The starting design is a 124-residue nanobody set against a bacterial tRNA (cytidine(34)-2'-O)-methyltransferase. It sits across two helices of the enzyme and the strands and loops beside them, with CDR3 supplying most of the interface.

Target sequence: MIHIILYEPEIPQNTGALIRLSANMGAHLHLIQPYAFDLSEKKVRRAGLDYAELANLKEHASLEACLETIKPNRVFALTTKTERYYTEPVFENGDAFLFGPETRGLPKDVIESVPEDQRLTIPMIPGGRSLNLANAVSVMAYEAWRQLGFDMNL

Starting nanobody: EVQLVESGGGLVQPGGSLRLSCAASGRTSSGLAMGWYRQAPGKGRELVAGIRLSSGITGYADSVKGRFTISRDNAKNTLYLQMNSLRPEDTAVYYCAFGLLLFPYSRRDNPAYWGQGTLVTVSS

The two are predicted to dock like this:
Amino acid sequence: MIHIILYEPEIPQNTGALIRLSANMGAHLHLIQPYAFDLSEKKVRRAGLDYAELANLKEHASLEACLETIKPNRVFALTTKTERYYTEPVFENGDAFLFGPETRGLPKDVIESVPEDQRLTIPMIPGGRSLNLANAVSVMAYEAWRQLGFDMNL
Amino acid sequence: EVQLVESGGGLVQPGGSLRLSCAASGRTSSGLAMGWYRQAPGKGRELVAGIRLSSGITGYADSVKGRFTISRDNAKNTLYLQMNSLRPEDTAVYYCAFGLLLFPYSRRDNPAYWGQGTLVTVSS
């Protein structure tokens, strides 16, 4: 199955939407601290999520701690600073997809620690606004799952 | 961009020792791991040793455990490989590597950057 990694996410509504997405597709969702919002059961329920949807969620103190725990197959960085479209690679079980904070994107040095052929962008028509984080993750995650044949085994 | 420059290769007799160095420059502050790989003639690259940059935790291929030691000098941003009890099968081009995708952080050998390599020949 795939891993979704949110690097220092800023907007709790995006994270809430992605908790549900990850539960619905069986993806593993990882949050990299720091972030200012609270993921207590009470706060998650106010966002319309039930208790079971948290089963795929893990929080990590750092990107290093996350990667040491999950030992992914590969890490793909989602960024606007590349010309390689998100559909170009052939995805595999255990691949991880790394997304930056909503207002800042991934730090440049984090992007540069990922191989150039694993830096991906979601194309947009010229003049458009940047995609919302929840939308960008949904597009990426479902393309990866499509390539895996919508396999429902974890 | 990250640049990696290896040095210290050469010809050595079986049972001998050699120390490889890899000087790293550029944006290395966010990298999580460095490592040494080797490629013998007619073979693919294989992991030799890796080190986590934050903790210093190391890992080794079974074929080199107890003989090779990876280390680094954070102040000089330099990675070392001390190779003892060298054998003819250790003959290879040795490469320094850097990125997020090195063992132990990935199941694949997928570093973001490679050095140019340094040749080690173990022969009588």
């Amino acid at each position: 199955m795939i891993h979704i990694i949110l690097y220092e996410p800023e907007i709790p509504q995006n994270t809430g939407a992605l908790i549900r997405l990850s539960a619905n597709m069986g993806a593993h969702l990882h949050l990299i601290q720091p972030y200012a919002f609270d993921l207590s059961e009470k706060k998650v329920r106010r966002a319309g999520l039930d208790y079971a949807e948290l089963a795929n969620l893990k929080e990590h103190a750092s990107l290093e701690a996350c990667l040491e725990t999950i030992k992914p197959n590969r890490v793909f960085a989602l960024t606007t600073k590349t010309e390689r479209y998100y559909t170009e690679p052939v995805f595999e079980n255990g691949d991880a997809f790394l997304f930056g904070p909503e207002t800042r994107g991934l730090p440049k040095d984090v992007i540069e620690s990922v191989p150039e052929d694993q830096r991906l962008t979601i194309p947009m028509i010229p003049g458009g606004r940047s995609l919302n984080l929840a939308n960008a993750v949904s597009v990426m995650a479902y393309e990866a799952w499509r390539q895996l044949g919508f396999d429902m085994n974890l | 961009e990250v640049q990696l420059v290896e040095s210290g290769g050469g010809l050595v007799q079986p049972g001998g020792s050699l120390r490889l160095s890899c000087a790293a420059s550029g944006r290395t502050s966010s990298g999580l791991a460095m490592g040494w790989y080797r490629q013998a003639p007619g073979k693919g690259r294989e992991l030799v040793a890796g080190i986590r940059l934050s903790s210093g935790i190391t890992g080794y291929a079974d074929s080199v455990k107890g003989r090779f030691t990876i280390s680094r000098d954070n102040a000089k941003n330099t990675l070392y490989l001390q190779m003892n009890s060298l054998r003819p099968e250790d003959t290879a081009v040795y490469y320094c590597a850097f990125g997020l995708l090195l063992f132990p952080y990935s199941r694949r050998d997928n570093p973001a950057y490679w050095g140019q390599g340094t040749l080690v020949t173990v022969s009588s």

Residues are numbered sequentially along each chain, not by an antibody scheme. All structures are computed, and every effect on binding is a judgment drawn from a predicted interface rather than a measurement.

At the center, binder L100 lies against target L63, L67, S113 and V114, and its backbone hydrogen bonds to that of S113. Binder R52, S54 and Y105 gather around target E64 on one helix, while binder R27 forms a salt bridge with target E112 on the other. Binder R108 reaches out to target N73, R74 and E92. This design is the first running best, and each candidate is built on the running best and compared with it.

What happens with L32→F/R108→Y? In CDR1, L32 rests on target L63 and E64, while R108 pairs with target E92 but lies near the positive R74. The combination is predicted to be neutral and is not kept. F32 lies on the other helix, at target D109, V110 and S113, and Y108 hydrogen bonds to target E92. Binder R27 loses its salt bridge, so gains and losses may cancel.

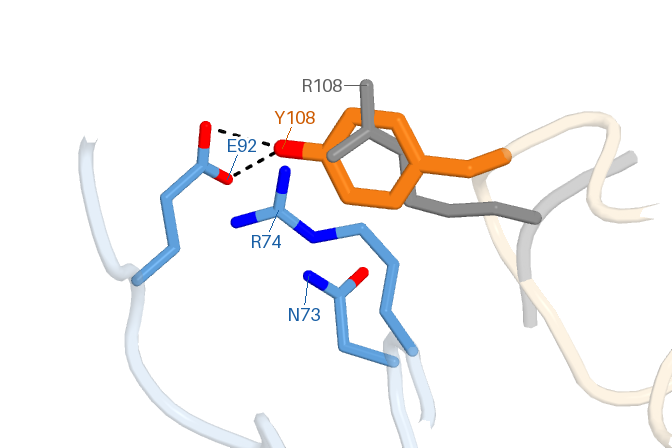
R108→Y beside target N73, R74 and E92, with the old side chain gray, the new one orange and target residues blue. Here and below, any dashes link polar atoms that lie close in one sampled model; the description keeps to bonds found in a majority of the models.

How does R108→N/N110→Q fare, replacing that same arginine and an asparagine that hydrogen bonds to target Q118? The modelled interaction stays about the same, and the start remains the running best. N108 hydrogen bonds to target N73, and although Q110 only grazes the target, binder D109 takes over the bond to Q118. Removing the arginine ends both an attraction and a repulsion, which may balance.

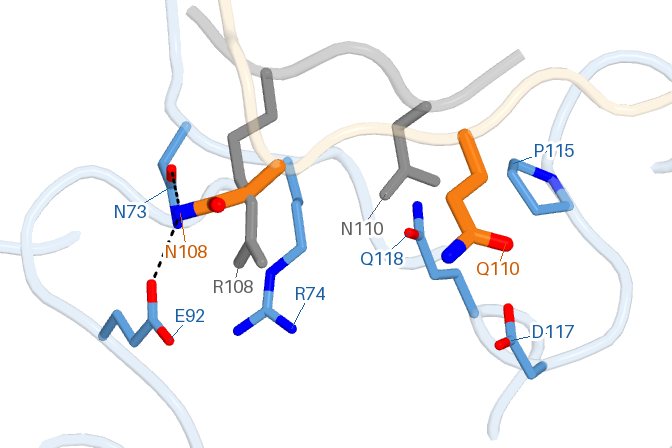
R108→N/N110→Q with target N73, R74, E92, P115, D117 and Q118.

Does R107→K matter, where the arginine only brushes target K71, P72 and N73? The calculation shows no real preference, so the substitution is left behind. The lysine keeps the positive charge and a faint contact with target K71, probably too small a change at too marginal a position to register.

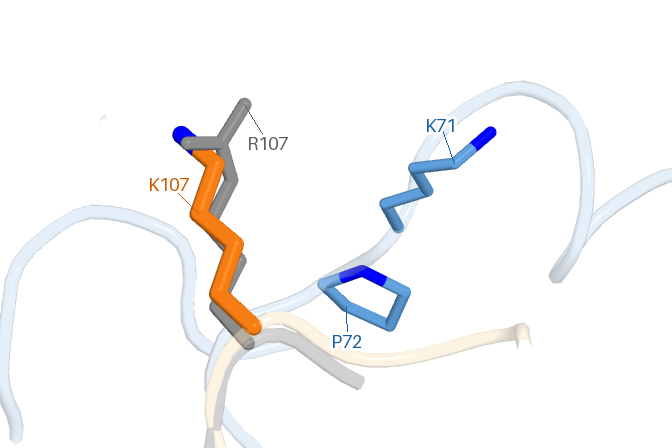
R107→K near target K71 and P72.

What of L32→F/L101→F/R107→K? L32 lies on target L63 and E64, L101 on target R74 and V75, and R107 at the fringe of the target's K71 loop. The modelled interaction gets stronger, and this candidate becomes the running best. F101 settles against target L67, while F32 and K107 make no consistent contact. A larger hydrophobic ring at 101 is a plausible cause, but that substitution is not tested alone, so the credit belongs to the group.

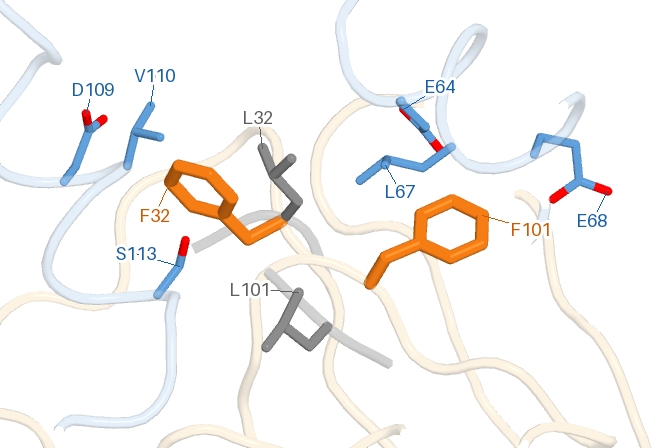
L101→F and L32→F, with the old binder laid onto the new pose, among target E64, L67, E68, D109, V110 and S113.

What does F103→I do, given that this phenylalanine has no lasting contact with the target? It is predicted to be deleterious and is dropped. I103 skims target P72, and binder S106 loses its hydrogen bond to the backbone of target N73. The direct contacts explain little; perhaps a branched aliphatic side chain supports the shape of CDR3 less well than a ring.

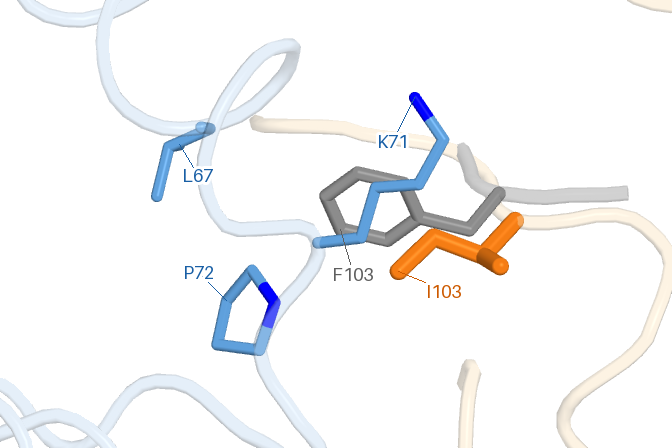
F103→I near target L67, K71 and P72.

How about F32→R/S55→Y/F103→V? Neither phenylalanine touches the target steadily, and S55, in CDR2, only grazes target E64. The calculation strongly disfavors the set, which is discarded. No reliable pose emerges, so there are no new contacts to read. Losing the ring at 103 echoes the previous candidate, but the added charge at 32 or bulk at 55 could also be responsible.

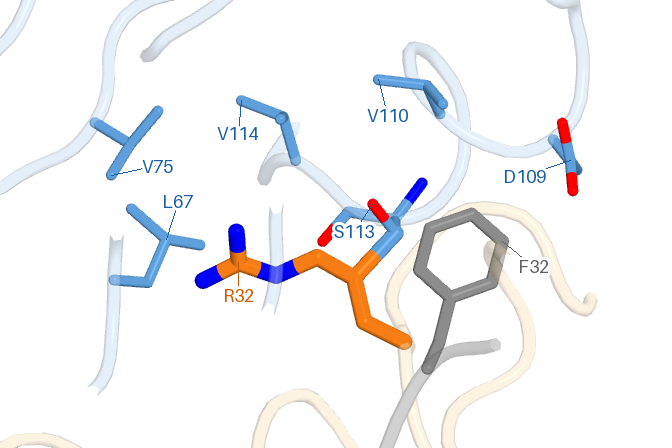
F32→R with target L67, V75, D109, V110, S113 and V114.

What follows from G99→S/F101→Y, where the glycine lightly touches target S113 and the phenylalanine rests on target L67? The modelled interaction gets much weaker, and the running best stands. The nanobody can no longer be placed with confidence. Serine may restrict a backbone that needs glycine's freedom, or tyrosine may bring a hydroxyl into a hydrophobic spot; the pair does not separate these ideas.

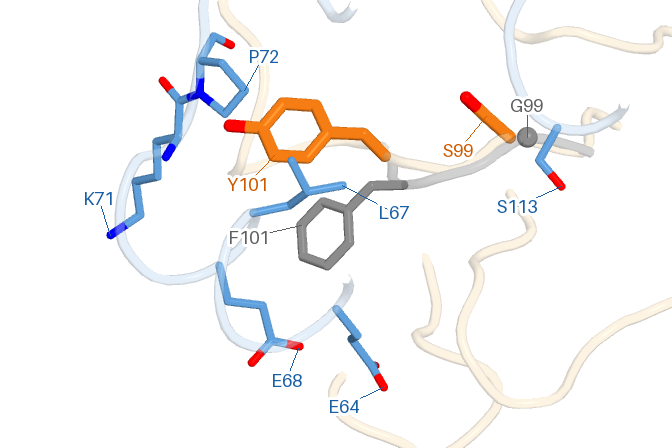
G99→S/F101→Y with target E64, L67, E68, K71, P72 and S113.

Where does L100→S lead? In the running best, this leucine contacts target L67, V75 and S113 and keeps its backbone bond to S113. The substitution is predicted to be severely deleterious and is rejected, with the pose left uncertain. Serine could in principle make the same backbone bond, so the likely loss is the leucine's hydrophobic packing.

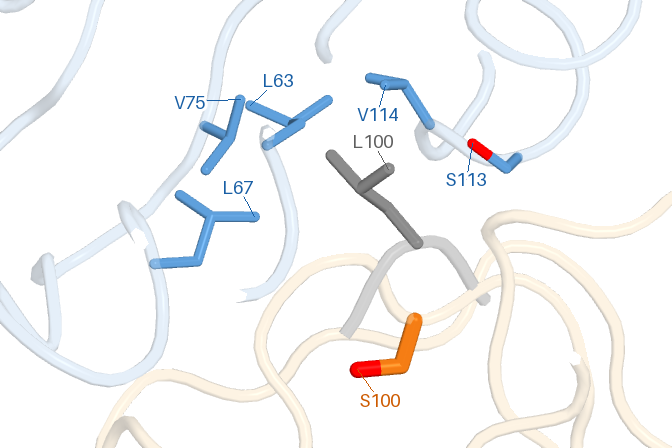
L100→S, laid onto the earlier design's pose, among target L63, L67, V75, S113 and V114.

What is the effect of S54→E/R108→I/A112→V? S54 hydrogen bonds to target E64, R108 lies along target N73 and R74 while pairing with E92, and A112 sits on target S113 and V114. This candidate is heavily disfavored by the calculation and is set aside without a trustworthy pose. Placing a glutamate next to target E64, removing a salt bridge and crowding the alanine's site are all possible causes.

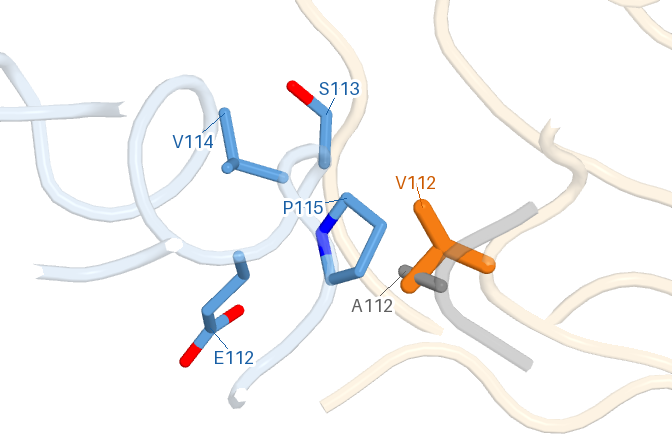
A112→V beside target E112, S113, V114 and P115.

What does G99→H bring, at a glycine that has only a glancing contact with target S113? The modelled interaction becomes far weaker, so glycine stays. With no dependable pose, contacts cannot explain the result. Position 99 directly precedes binder L100, however, and a side chain here may disturb the loop that presents the leucine.

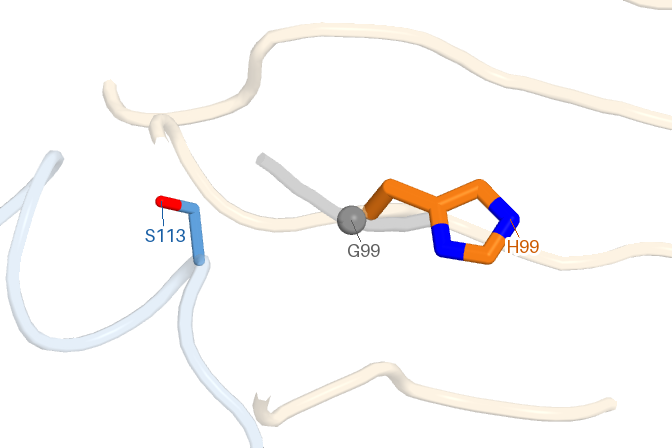
G99→H, laid onto the earlier design's pose, next to target S113.

How does the design respond to Y113→N, when the tyrosine now only skims target E112 and R119? The change is predicted to be neutral and is not carried forward. N113 still brushes target E112, which suggests that the large ring contributes little at this edge of the interface.

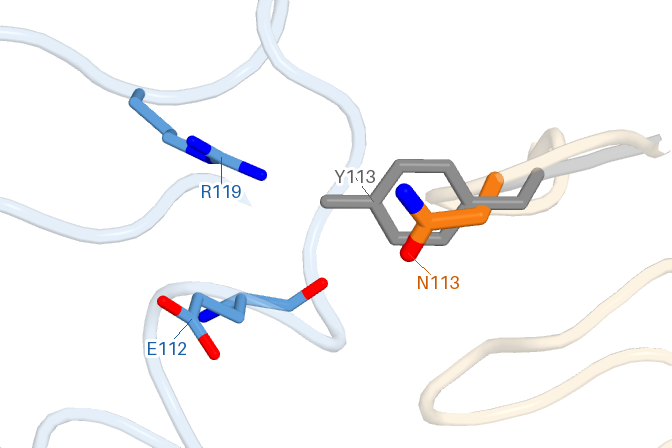
Y113→N near target E112 and R119.

And G99→Q, which puts a flexible polar side chain on the glycine beside target S113? The calculation disfavors it by a wide margin, and the running best is unchanged. The pose is again unresolved. Since both a ring and a flexible chain fare badly, the position probably depends on glycine's small size or its unusual backbone angles.

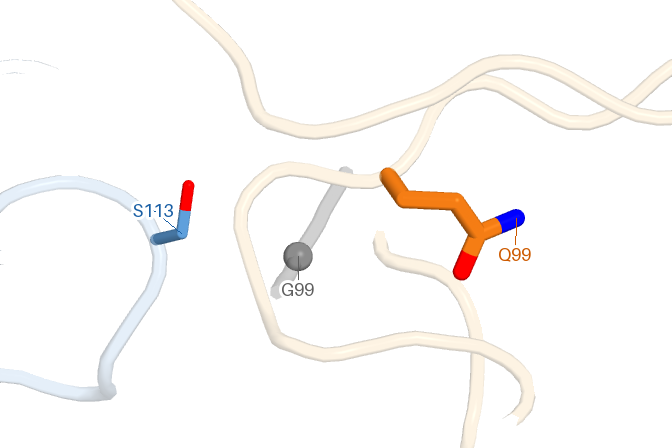
G99→Q next to target S113.

What comes of L100→N, exchanging the leucine on target L67, V75 and S113 for a polar residue of similar shape? Predicted binding falls sharply, and leucine is retained. No convincing pose is found. Taken with the serine result, this suggests that the site needs nonpolar surface: an amide is costly to strip of water when its new neighbors are mostly hydrocarbon.

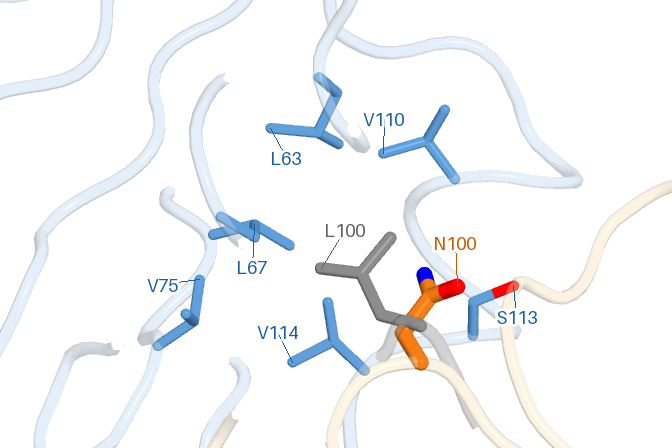
L100→N among target L63, L67, V75, V110, S113 and V114.

How does F103→Y/P111→A turn out? F103 has no regular partner on the target, and P111 just reaches target P115. The pair is predicted to be beneficial and joins the running best. Y103 lies against target K71, while A111 stays in light contact with P115. Binder N110 replaces S106 in bonding to the backbone of target N73. The tyrosine's contact may help, as may a loop freed from proline, but their shares are unknown.

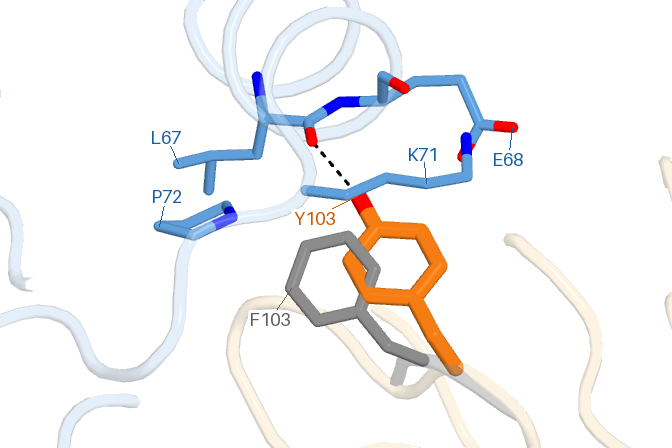
F103→Y with target L67, E68, K71 and P72.

What does R108→Y do by itself in this setting, where the arginine pairs with target E92 and presses against the like-charged R74? It is favored by the calculation and is carried forward. Y108 lies across target N73, R74 and E92 and hydrogen bonds to E92. Binder K107 now forms a salt bridge with target E92, and binder R27 with target E112. Tyrosine probably relieves repulsion while lysine takes over the charge pairing. The same substitution was neutral alongside L32→F in the starting design, so its value seems to depend on context.

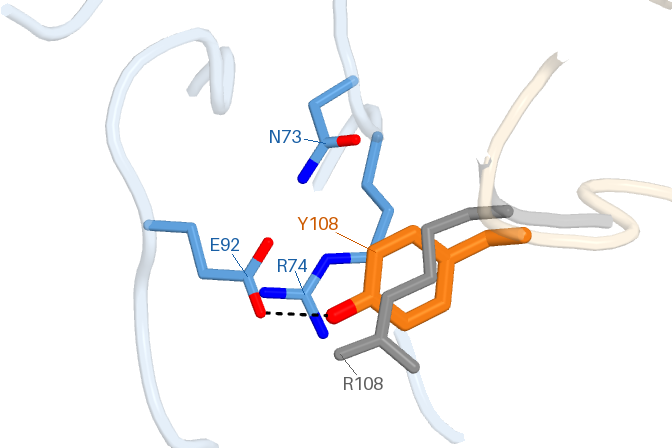
R108→Y beside target N73, R74 and E92.

Does S55→L make a difference, at a serine that scarcely meets target E64? The modelled interaction holds level, and the serine stays. L55 rests on target E64 and bonds to it through its backbone, and binder I57 meets target E68, but binder R27 loses its salt bridge. The added CDR2 contacts may simply be offset by that loss.

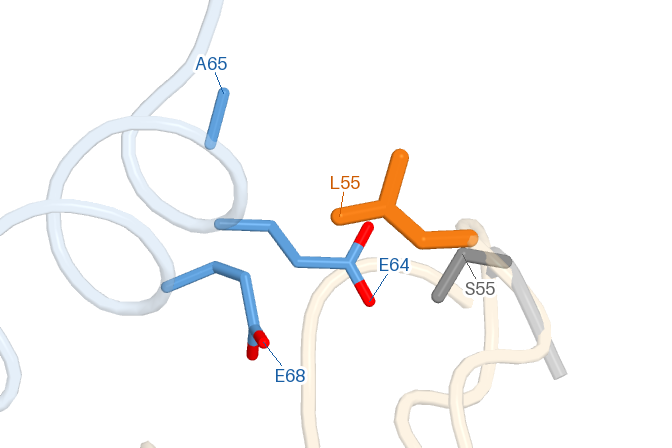
S55→L near target E64, A65 and E68.

What about R52→G/Y108→W? R52 now forms a salt bridge with target E68, and Y108 covers target N73, R74 and E92. The pair is predicted to be neutral and is not adopted. W108 keeps the contact with target R74 and the hydrogen bond to E92. G52 hardly touches the target, but the backbones of binder L53, S54 and S55 bond to target E64, possibly making up for the missing salt bridge.

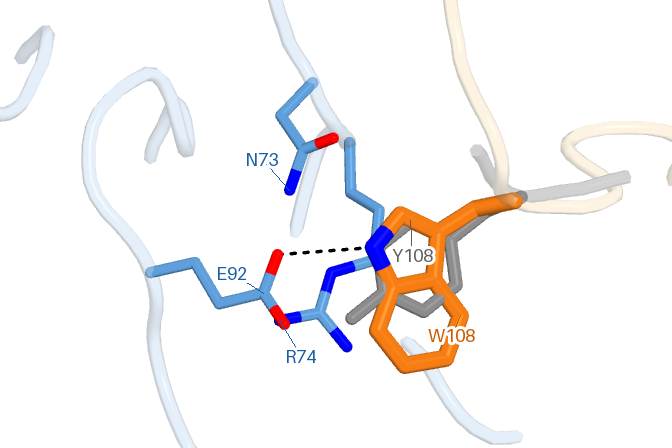
Y108→W beside target N73, R74 and E92.

How does G99→S/F101→Y behave on the present running best, where G99 still grazes target S113 and F101 contacts target L67, P72 and V75? The modelled interaction again gets much weaker, with no credible pose, and the pair is discarded. The other substitutions at 99 make the serine a reasonable suspect, though a cost from the tyrosine cannot be excluded.

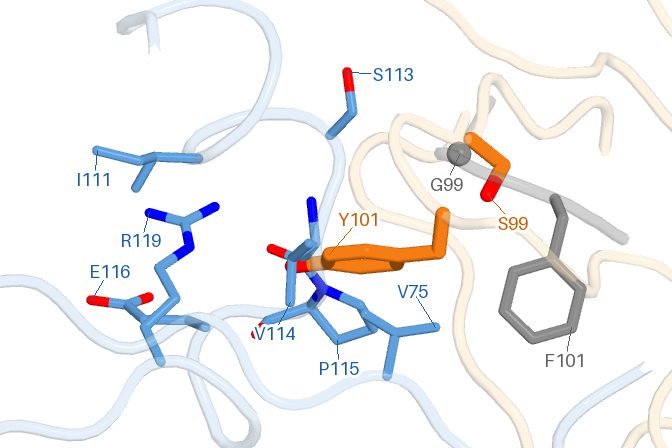
G99→S/F101→Y, laid onto the earlier design's pose, with target V75, I111, S113, V114, P115, E116 and R119.

The overall best design carries L32→F/L101→F/F103→Y/R107→K/R108→Y/P111→A. The calculation favors it greatly over the start, and its interface is predicted with confidence.

Final nanobody: EVQLVESGGGLVQPGGSLRLSCAASGRTSSGFAMGWYRQAPGKGRELVAGIRLSSGITGYADSVKGRFTISRDNAKNTLYLQMNSLRPEDTAVYYCAFGLFLYPYSKYDNAAYWGQGTLVTVSS

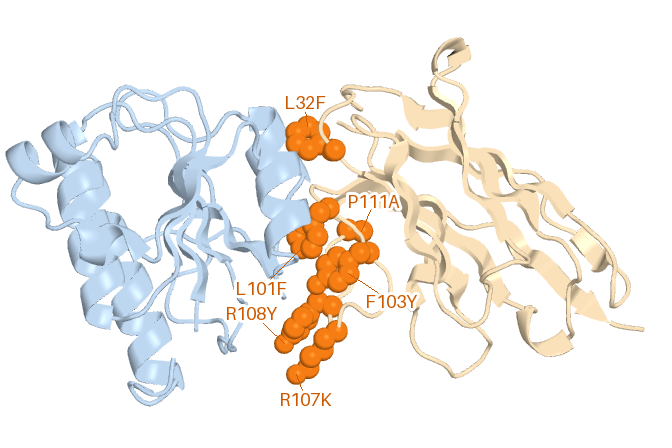
The whole final complex, with the target pale blue, the binder pale orange and side chains that differ from the start as orange spheres.

Against this target, the predictions favor a hydrophobic center on CDR3. Binder L100 rests on target L63 and L67 and bonds to the S113 backbone, binder F101 covers target L67, P72 and V75, and a glycine at 99 precedes them. Around that center they favor aromatic residues that can hydrogen bond: Y103 at the backbone of target K71 and P72, and an uncharged Y108 beside target R74 and E92, with binder K107 supplying the charge that pairs with E92. Binder R27, F32 and A112 line the target helix that holds S113, though their individual worth is untested.

Binder positions 52, 55 and 113 appear more forgiving, each accepting a change without a predicted gain or loss. The predictions argue against replacing glycine at 99, putting a polar residue at 100, or trading the ring at 103 for a branched aliphatic side chain.